The target was a Tir chaperone (CesT) family protein from Pseudomonas: MYDSAPRASGPAEEDFLFTFETHVLQKALPAFEEASRFARDRGLDCQVELLVDEDDHLQLCLFARLGGSQQPSFYRIVADTELQGLVHEQYATHGQHMRRLGADLDSLDGEVLDEQLAEFFQLAFGMHLDEPGHRRASGF

The starting design was a 75-residue minibinder: SKSKDRDKRLEAYRELAKNGPDDKEKIKELVKLAKKDMDPFDINGIRYVLKAVYGKVSGLTPKQLIEKLEKEYGL

Predicted structure:
């Protein structure tokens, strides 16, 4: 007799996952959407999606590609239930290169997100993405 | 202070998930609220409450879960 190895989810894990989701939606989603708009202004095909993986964990994903390339590059934030934290995962299609950085939930703030987003666009496209807080436009 | 309204709604979702909607009319009201043009934070809070009621969520995003329940309840 052999059970399929279920990915069991107890009450404490469900509470952690909800906390993770709340942090991501409050902090990372707005940053991802803003960066996606700046990338589209610079000619990338870029979009932000909320996805559910095979373990029913919510993920925030930014997909980006240049021109008509078929396979997108992506930056996603996923839960790490073993360490009760999160992982920044960045994949650059042209080199098939994946970067992973583990972090605590409480570390998720605007500075960290801006740094990770800038790293992703540089890694995947060699693109320098201006951050909103560093530049001000004057009207005439 | 701008996040105070969200903190209050977050606590409400946690409390409702603990106590659970206890009838179909409360579940229908949650689904109707999720259908409005609410931000993803509140849709996911409602998803968390509904997961506590149904006990399973098989590969559905917050939006997909709400659409499935809308069909089940004829909303």
């Amino acid at each position: 007799m052999y059970d399929s190895a279920p990915r069991a989810s107890g009450p404490a894990e469900e509470d952690f996952l909800f906390t993770f989701e709340t942090h991501v939606l409050q902090k990372a989603l707005p940053a991802f959407e803003e960066a996606s708009r700046f990338a589209r202004d610079r000619g990338l095909d870029c979009q932000v999606e909320l996805l559910v993986d095979e373990d029913d964990h919510l993920q925030l994903c930014l997909f980006a590609r240049l021109g008509g390339s078929q396979q997108p590059s992506f930056y996603r934030i996923v839960a790490d239930t073993e360490l009760q934290g999160l992982v920044h995962e960045q994949y650059a299609t042209h080199g098939q290169h994946m970067r992973r950085l583990g972090a605590d939930l409480d570390s998720l703030d605007g500075e960290v997100l801006d740094e990770q987003l800038a790293e992703f666009f540089q890694l995947a496209f060699g693109m320098h993405l201006d951050e909103p807080g560093h530049r001000r436009a004057s009207g005439f | 202070s701008k996040s105070k309204d969200r903190d209050k709604r977050l606590e409400a979702y946690r409390e409702l998930a603990k106590n659970g909607p206890d009838d179909k009319e409360k579940i229908k009201e949650l689904v109707k609220l999720a259908k409005k043009d609410m931000d993803p934070f509140d849709i996911n809070g409602i998803r968390y409450v509904l997961k506590a009621v149904y006990g399973k969520v098989s590969g559905l995003t917050p939006k997909q879960l709400i659409e499935k329940l809308e069909k089940e309840y004829g909303l």

The site combined a helical face of the target, where Phe18, Thr22 and Leu25 lay among acidic Glu14, Asp15 and Glu21, with a strand-and-loop region carrying Val52, Glu54 and Asp56. The binder met it mainly through helices 1 and 3. All structures and binding outcomes were computed, and none was measured. Each round applied its swaps, always to binder residues, to the current lead, the best design up to that point.

## Round 1

Arg14Lys and Lys51Gly replaced an arginine that touched target Asp15, Phe18 and Thr19 and a lysine salt-bridged to target Glu14 and Asp56. Predicted affinity was far lower than for the starting design. No reliable pose emerged, possibly because charge pairing had weakened on both helices at once.

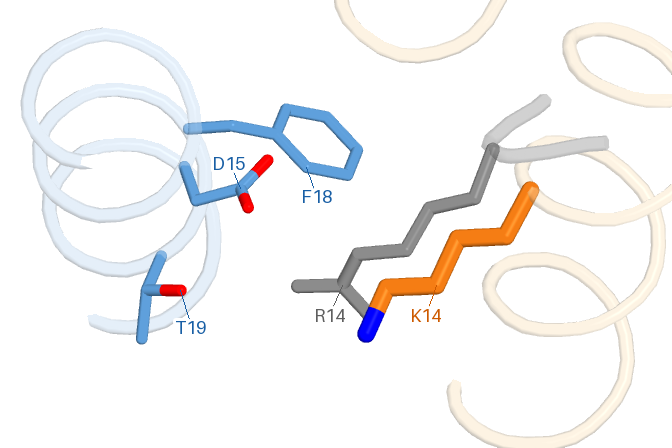
Arg14Lys is shown with the old side chain gray, the new one orange, and target Asp15, Phe18 and Thr19 blue. In every panel, a dashed line is a polar contact in that particular model; the description keeps to bonds found in a majority of the models.

## Round 2

Gly45Ser and Ser58Lys altered residues that grazed target Phe18 and Asp56, respectively. The variant scored far below the starting design. Its placement was uncertain, and the loss of such light contacts would not explain the result, though larger side chains may have crowded the interface.

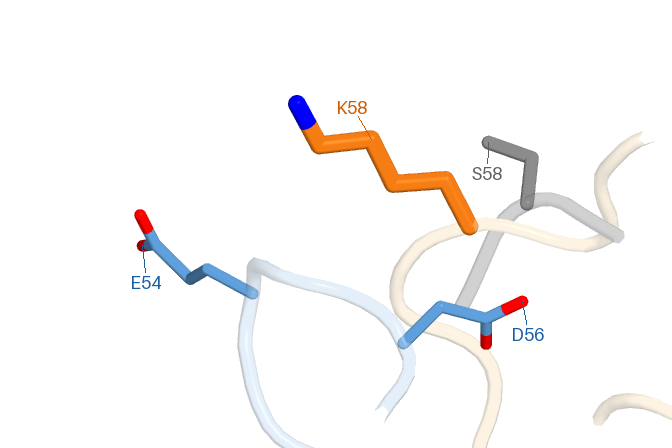
Ser58Lys is shown with target Glu54 and Asp56.

## Round 3

Leu10Arg, Arg47Lys and Leu60Met came together. Leu10 had rested on target Phe18 and Thr22, Arg47 had paired with target Glu21 and Asp56, and Leu60 had brushed target Val52 and Asp56. This design came out behind in the prediction and lacked a dependable pose. A charge at position 10 may have suited the largely nonpolar patch poorly.

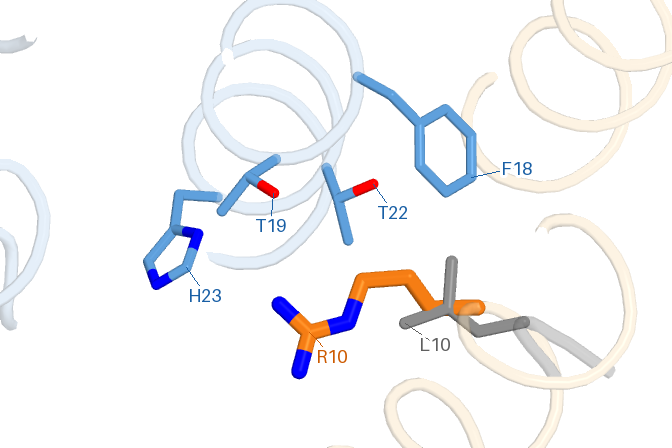
Leu10Arg appears with target Phe18, Thr19, Thr22 and His23.

## Round 4

Gly45Ala and Leu60Met changed two marginal contacts, while Lys51Arg replaced the partner of target Glu14 and Asp56. By the model, the variant was much less likely to bind. It could not be placed with confidence; since charge was conserved, side-chain size or shape was the likelier problem.

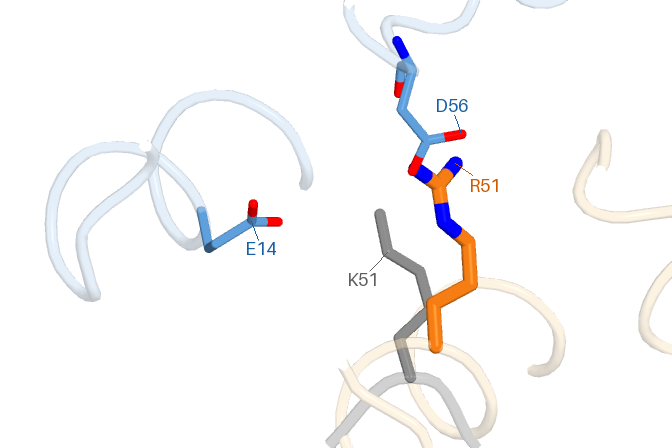
Lys51Arg is overlaid on the earlier pose with target Glu14 and Asp56.

## Round 5

The swaps were Asn44Trp, Thr61Trp and Pro62Met. Asn44 had hydrogen-bonded to target Glu21 and touched Leu25, Thr61 had lain against target Leu51 and Val52, and Pro62 against target Leu58. Binding was predicted to be much weaker, with no trustworthy pose. Two tryptophans may have been too bulky to fit.

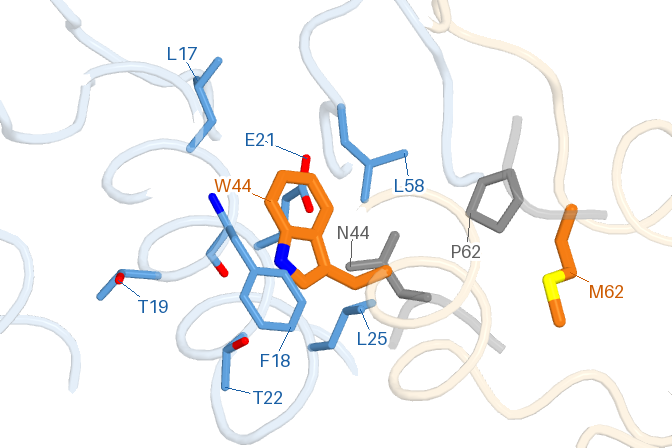
Asn44Trp and Pro62Met are overlaid on the earlier pose, with target residues including Glu21, Leu25 and Leu58.

## Round 6

Asp7Glu, Lys32Glu and Ala52Gln changed peripheral positions, of which only Asp7 even grazed the target, at Gln26. Predicted affinity was higher, and the variant became the current lead. Neither glutamate made steady contact, while Gln52 lightly touched target Glu14. Binder Tyr48 now met Glu14 too, and binder Lys51 and Lys56 hydrogen-bonded to the target backbone at Asp56 and Glu54, respectively. Contacts from Thr61 to target Val52 and Pro62 to target Leu58 disappeared, suggesting a small, favorable reseating.

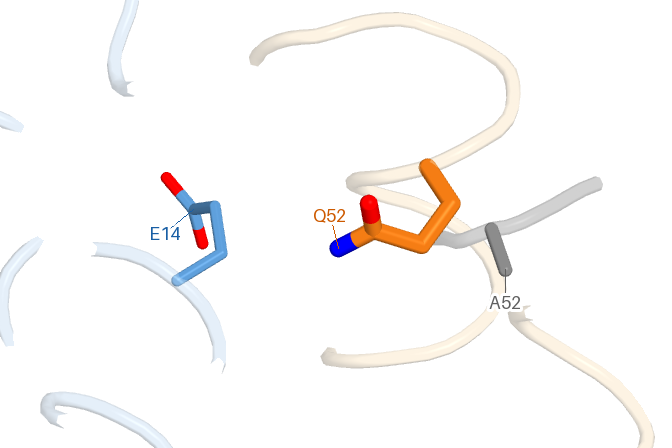
Ala52Gln is shown with target Glu14.

## Round 7

Phe41Leu and Tyr48Phe replaced two helix 3 aromatics, the first against target Gln26 and the second against target Glu14 and Phe18. The variant scored below the current lead. Leu41 only skimmed target Leu25, Phe48 kept Phe18 but lost Glu14, and binder Lys51 lost its salt bridge to that glutamate. The tyrosine hydroxyl may have helped organize this polar edge.

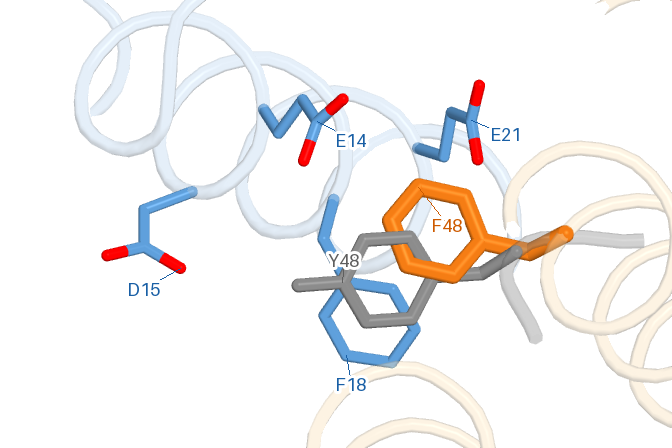
Tyr48Phe appears with target Glu14, Asp15, Phe18 and Glu21.

## Round 8

Leu10Met and Ala17Gly both lay in helix 1, where Leu10 contacted target Phe18 and Thr22 and Ala17 had no steady partner. The design was predicted to bind much more tightly and became the current lead. Met10 kept the same partners, binder Lys18 gained a salt bridge to target Asp15, and binder Gln52 hydrogen-bonded to target Glu14. Flexible methionine, smaller glycine or both may have let the helices settle closer to these acids.

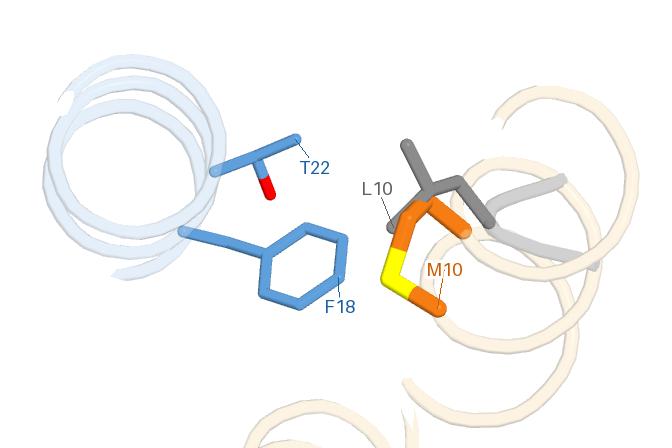
Leu10Met is shown with target Phe18 and Thr22.

## Round 9

Phe41Pro, Arg47Ile and Val57His were combined. Phe41 had leaned on target Leu25 and Gln26, Arg47 had bridged target Glu21 and Asp56, and the Val57 backbone had bonded to Asp56. The variant came out far behind in the prediction. In a different pose, Pro41 and Ile47 merely brushed target Glu21 and Gln26, and His57 had no steady contact. Lost salt bridges or a proline-distorted helix could have been responsible.

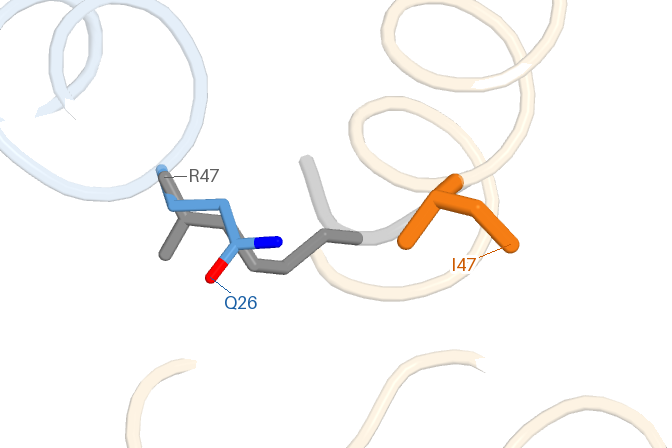
Arg47Ile is shown with target Gln26, the old binder overlaid on the new pose.

## Round 10

Ser3Glu changed a residue without steady contact, and Arg14Met one that bonded to target Asp15 and Thr19 and lay against Phe18. Predicted affinity was much lower. Glu3 grazed target Gln26, while Met14 still touched Asp15 and Phe18 but made none of the polar bonds. Packing alone apparently could not replace arginine's charged tip.

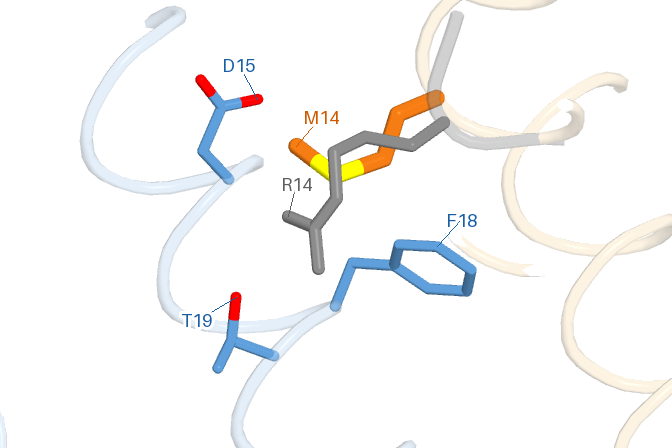
Arg14Met appears with target Asp15, Phe18 and Thr19.

## Round 11

Met10Ile and Arg14Lys altered two residues covering target Phe18, and Ser58Asp one whose backbone bonded to target Asp56. The design scored far below the current lead. Ile10 kept its partners, but Lys14 lost the bonds to target Asp15 and Thr19, and Asp58 sat close to the like-charged Asp56. Lysine's shorter reach and charge repulsion may both have contributed.

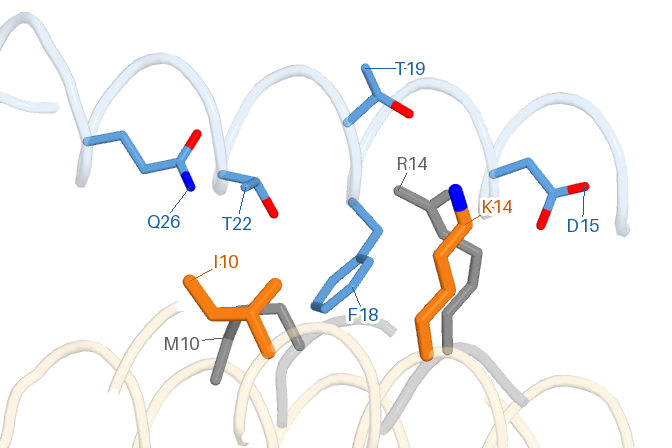
Arg14Lys and Met10Ile are shown with target Asp15, Phe18, Thr19, Thr22 and Gln26.

## Round 12

Met10Phe, Phe41Arg and Arg47Lys changed, respectively, the packing on target Phe18 and Thr22, the contact with Leu25 and Gln26, and the salt bridges to Glu21 and Asp56. The model rated binding far less likely and gave no convincing pose. A charge beside target Leu25, or a shorter base at position 47, may have been unfavorable.

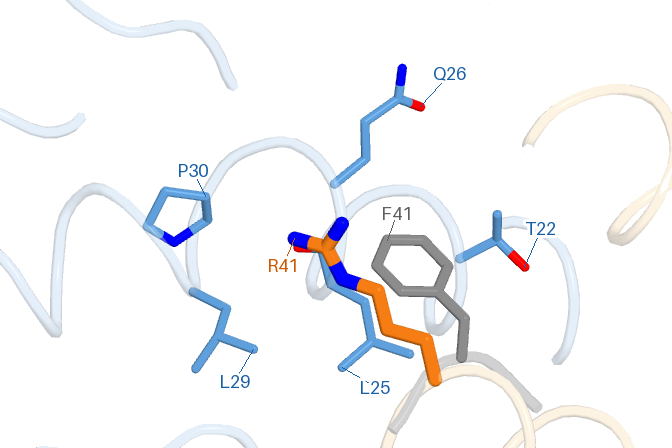
Phe41Arg is overlaid on the earlier pose, with target residues including Thr22, Leu25 and Gln26.

## Round 13

Arg6Glu replaced a residue with no steady partner, and Ser58Lys the serine backbone-bonded to target Asp56. Much weaker binding was predicted. Glu6 hydrogen-bonded to target Gln26 and Lys58 met target Glu54, but binder Phe41, Arg47 and Tyr48 lost their packing on target Leu25, Val52 and Glu14. The new peripheral contacts seemed to come at the expense of central ones.

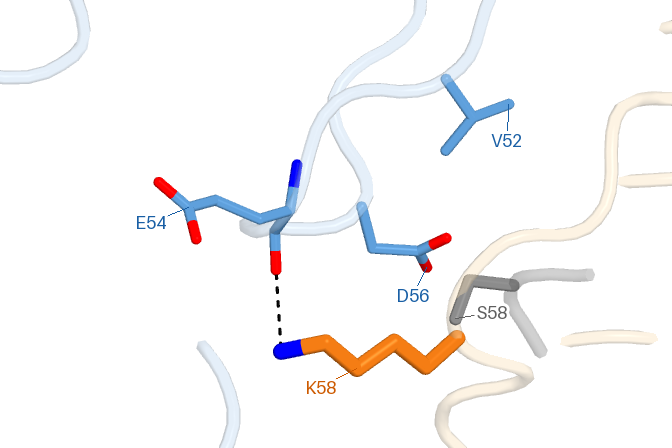
Ser58Lys appears with target Val52, Glu54 and Asp56.

## Round 14

Phe41Lys and Tyr48Leu removed one ring from target Leu25 and Gln26 and another from target Glu14 and Phe18. The variant fell far behind in the prediction, and its position was unresolved. The rings had probably supplied broad packing surfaces that these replacements lacked.

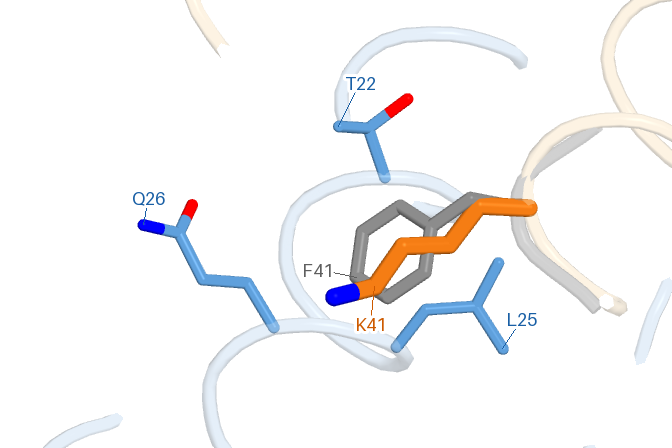
Phe41Lys is overlaid on the earlier pose with target Thr22, Leu25 and Gln26.

## Round 15

Phe41Leu shrank the side chain on target Leu25 and Gln26, while Lys51Glu reversed the charge facing target Glu14 and Asp56. Predicted affinity was far lower. No reliable complex was modelled, but an acid placed between two acids would plausibly have been repelled.

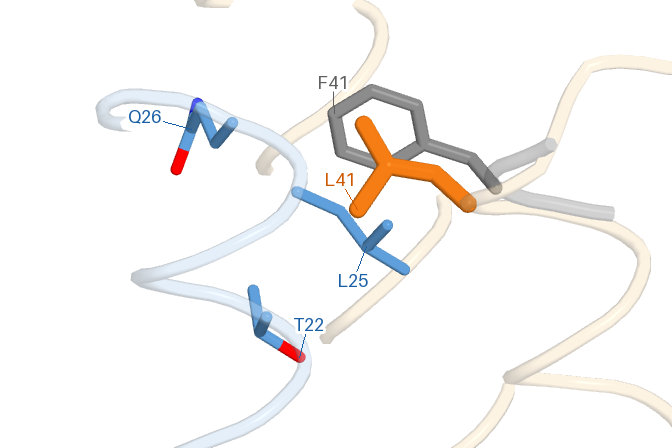
Phe41Leu is shown with target Thr22, Leu25 and Gln26.

## Round 16

Glu7Leu, Arg14His and Val57Arg affected a faint contact with target Gln26, the bonds to target Asp15 and Thr19, and a backbone bond to target Asp56. The design scored far below the current lead, without a settled pose. Histidine, shorter and mostly neutral, probably could not reproduce arginine's bonds.

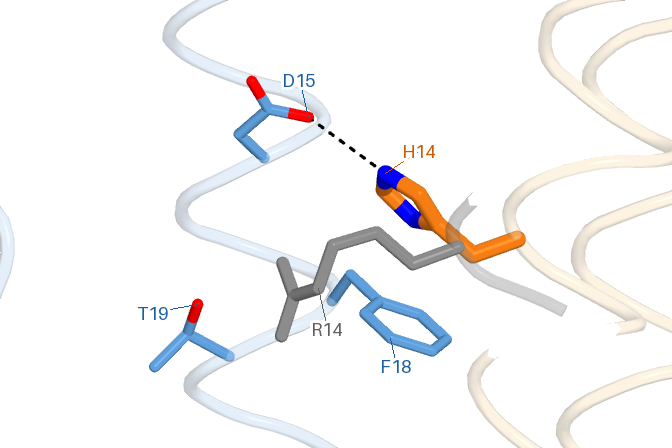
Arg14His appears with target Asp15, Phe18 and Thr19.

## Round 17

Arg47His and Lys56Tyr removed two bases that contacted target Asp56, the arginine also pairing with target Glu21. By the model, this variant was far less likely to bind. Its placement was doubtful, perhaps because too little positive charge remained opposite those acids.

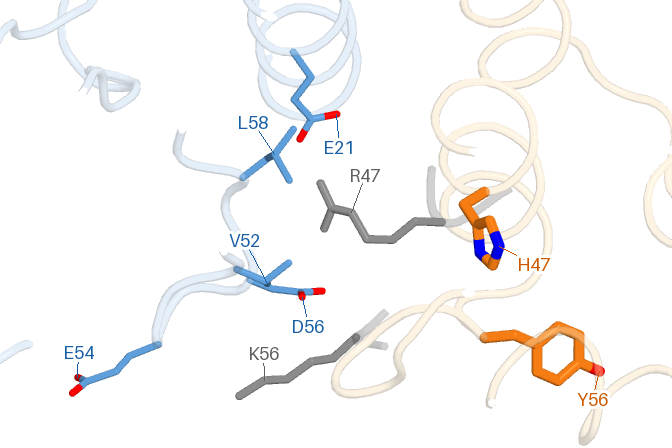
Arg47His and Lys56Tyr are overlaid on the earlier pose, with target residues including Glu21, Glu54 and Asp56.

## Round 18

Phe41Leu, Asn44Ser and Lys56Arg replaced residues lying on target Leu25 and Gln26, Glu21 and Leu25, and Asp56, respectively. The variant was predicted to bind more weakly. Leu41 added target Thr22, which binder Met10 lost, and Arg56 bonded to the backbone of target Glu54. Ser44 kept the Glu21 hydrogen bond without asparagine's packing, and binder Gln52 lost its bond to target Glu14. These losses apparently outweighed the gains.

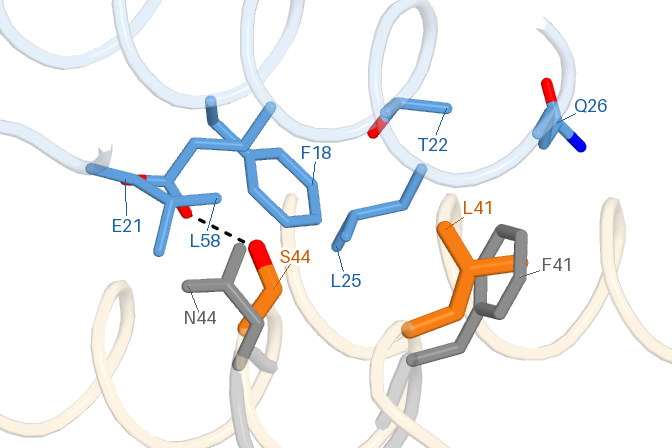
Phe41Leu and Asn44Ser are shown with target residues including Glu21, Thr22, Leu25 and Gln26.

## Round 19

Met10Phe enlarged the residue on target Phe18 and Thr22, and Lys56Ala trimmed one on target Asp56. This design came out behind in the prediction. Phe10 also reached target Thr19, to which binder Arg14 lost its hydrogen bond, and Ala56 scarcely met Asp56. The ring may have displaced the arginine, though the missing lysine could also have mattered.

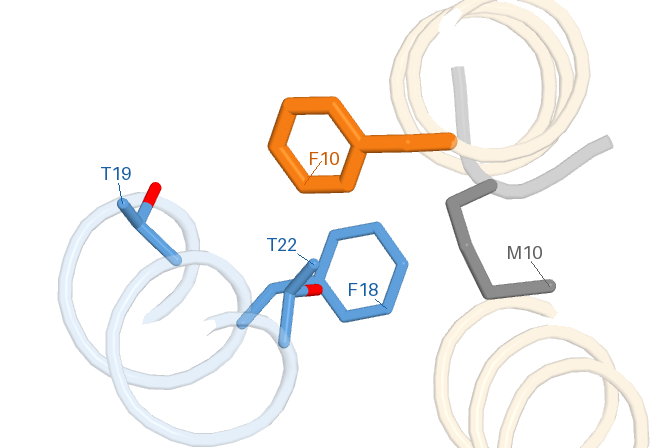
Met10Phe appears with target Phe18, Thr19 and Thr22.

## Final design

The best design came from round 8 and scored far above the start in the prediction, with a confidently modelled interface. It carried Asp7Glu, Leu10Met, Ala17Gly, Lys32Glu and Ala52Gln: SKSKDREKRMEAYRELGKNGPDDKEKIKELVELAKKDMDPFDINGIRYVLKQVYGKVSGLTPKQLIEKLEKEYGL

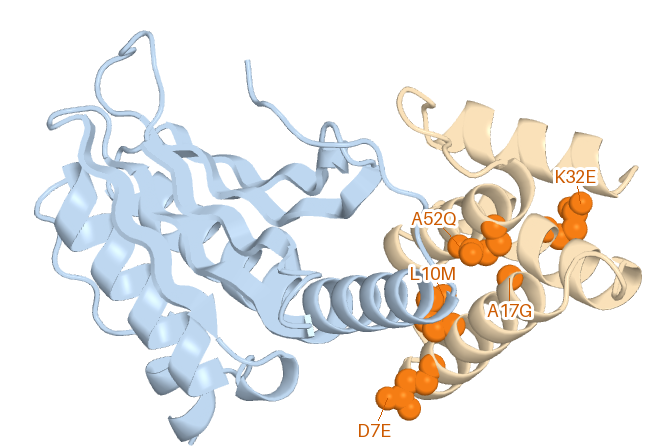
The whole final complex is shown with the target pale blue, the binder pale orange and the side chains that differ from the start as orange spheres.

## What the target wanted

The predictions favored long, basic side chains facing the target's acids: Arg14 and Lys18 at target Asp15, Arg47 between target Glu21 and Asp56, and Lys51 at target Glu14 and Asp56. The binder's amides Asn44 and Gln52 added hydrogen bonds to target Glu21 and Glu14, and its loop at positions 56 to 58 held target Asp56, largely through backbone bonds. For packing, the favored arrangement put flexible Met10 and aromatic Tyr48 on target Phe18, and Phe41 on target Leu25 and Gln26.

The predictions disfavored designs that replaced binder Arg14 or Arg47, even with lysine, changed Lys51 or Tyr48, removed the ring at 41, enlarged Gly45, resized Asn44, or put a charge at 10 or 58. Because every round combined swaps, these preferences were inferred from patterns, and no single swap's effect was isolated. Both predicted gains kept the central basic and aromatic residues and added polar contacts around them.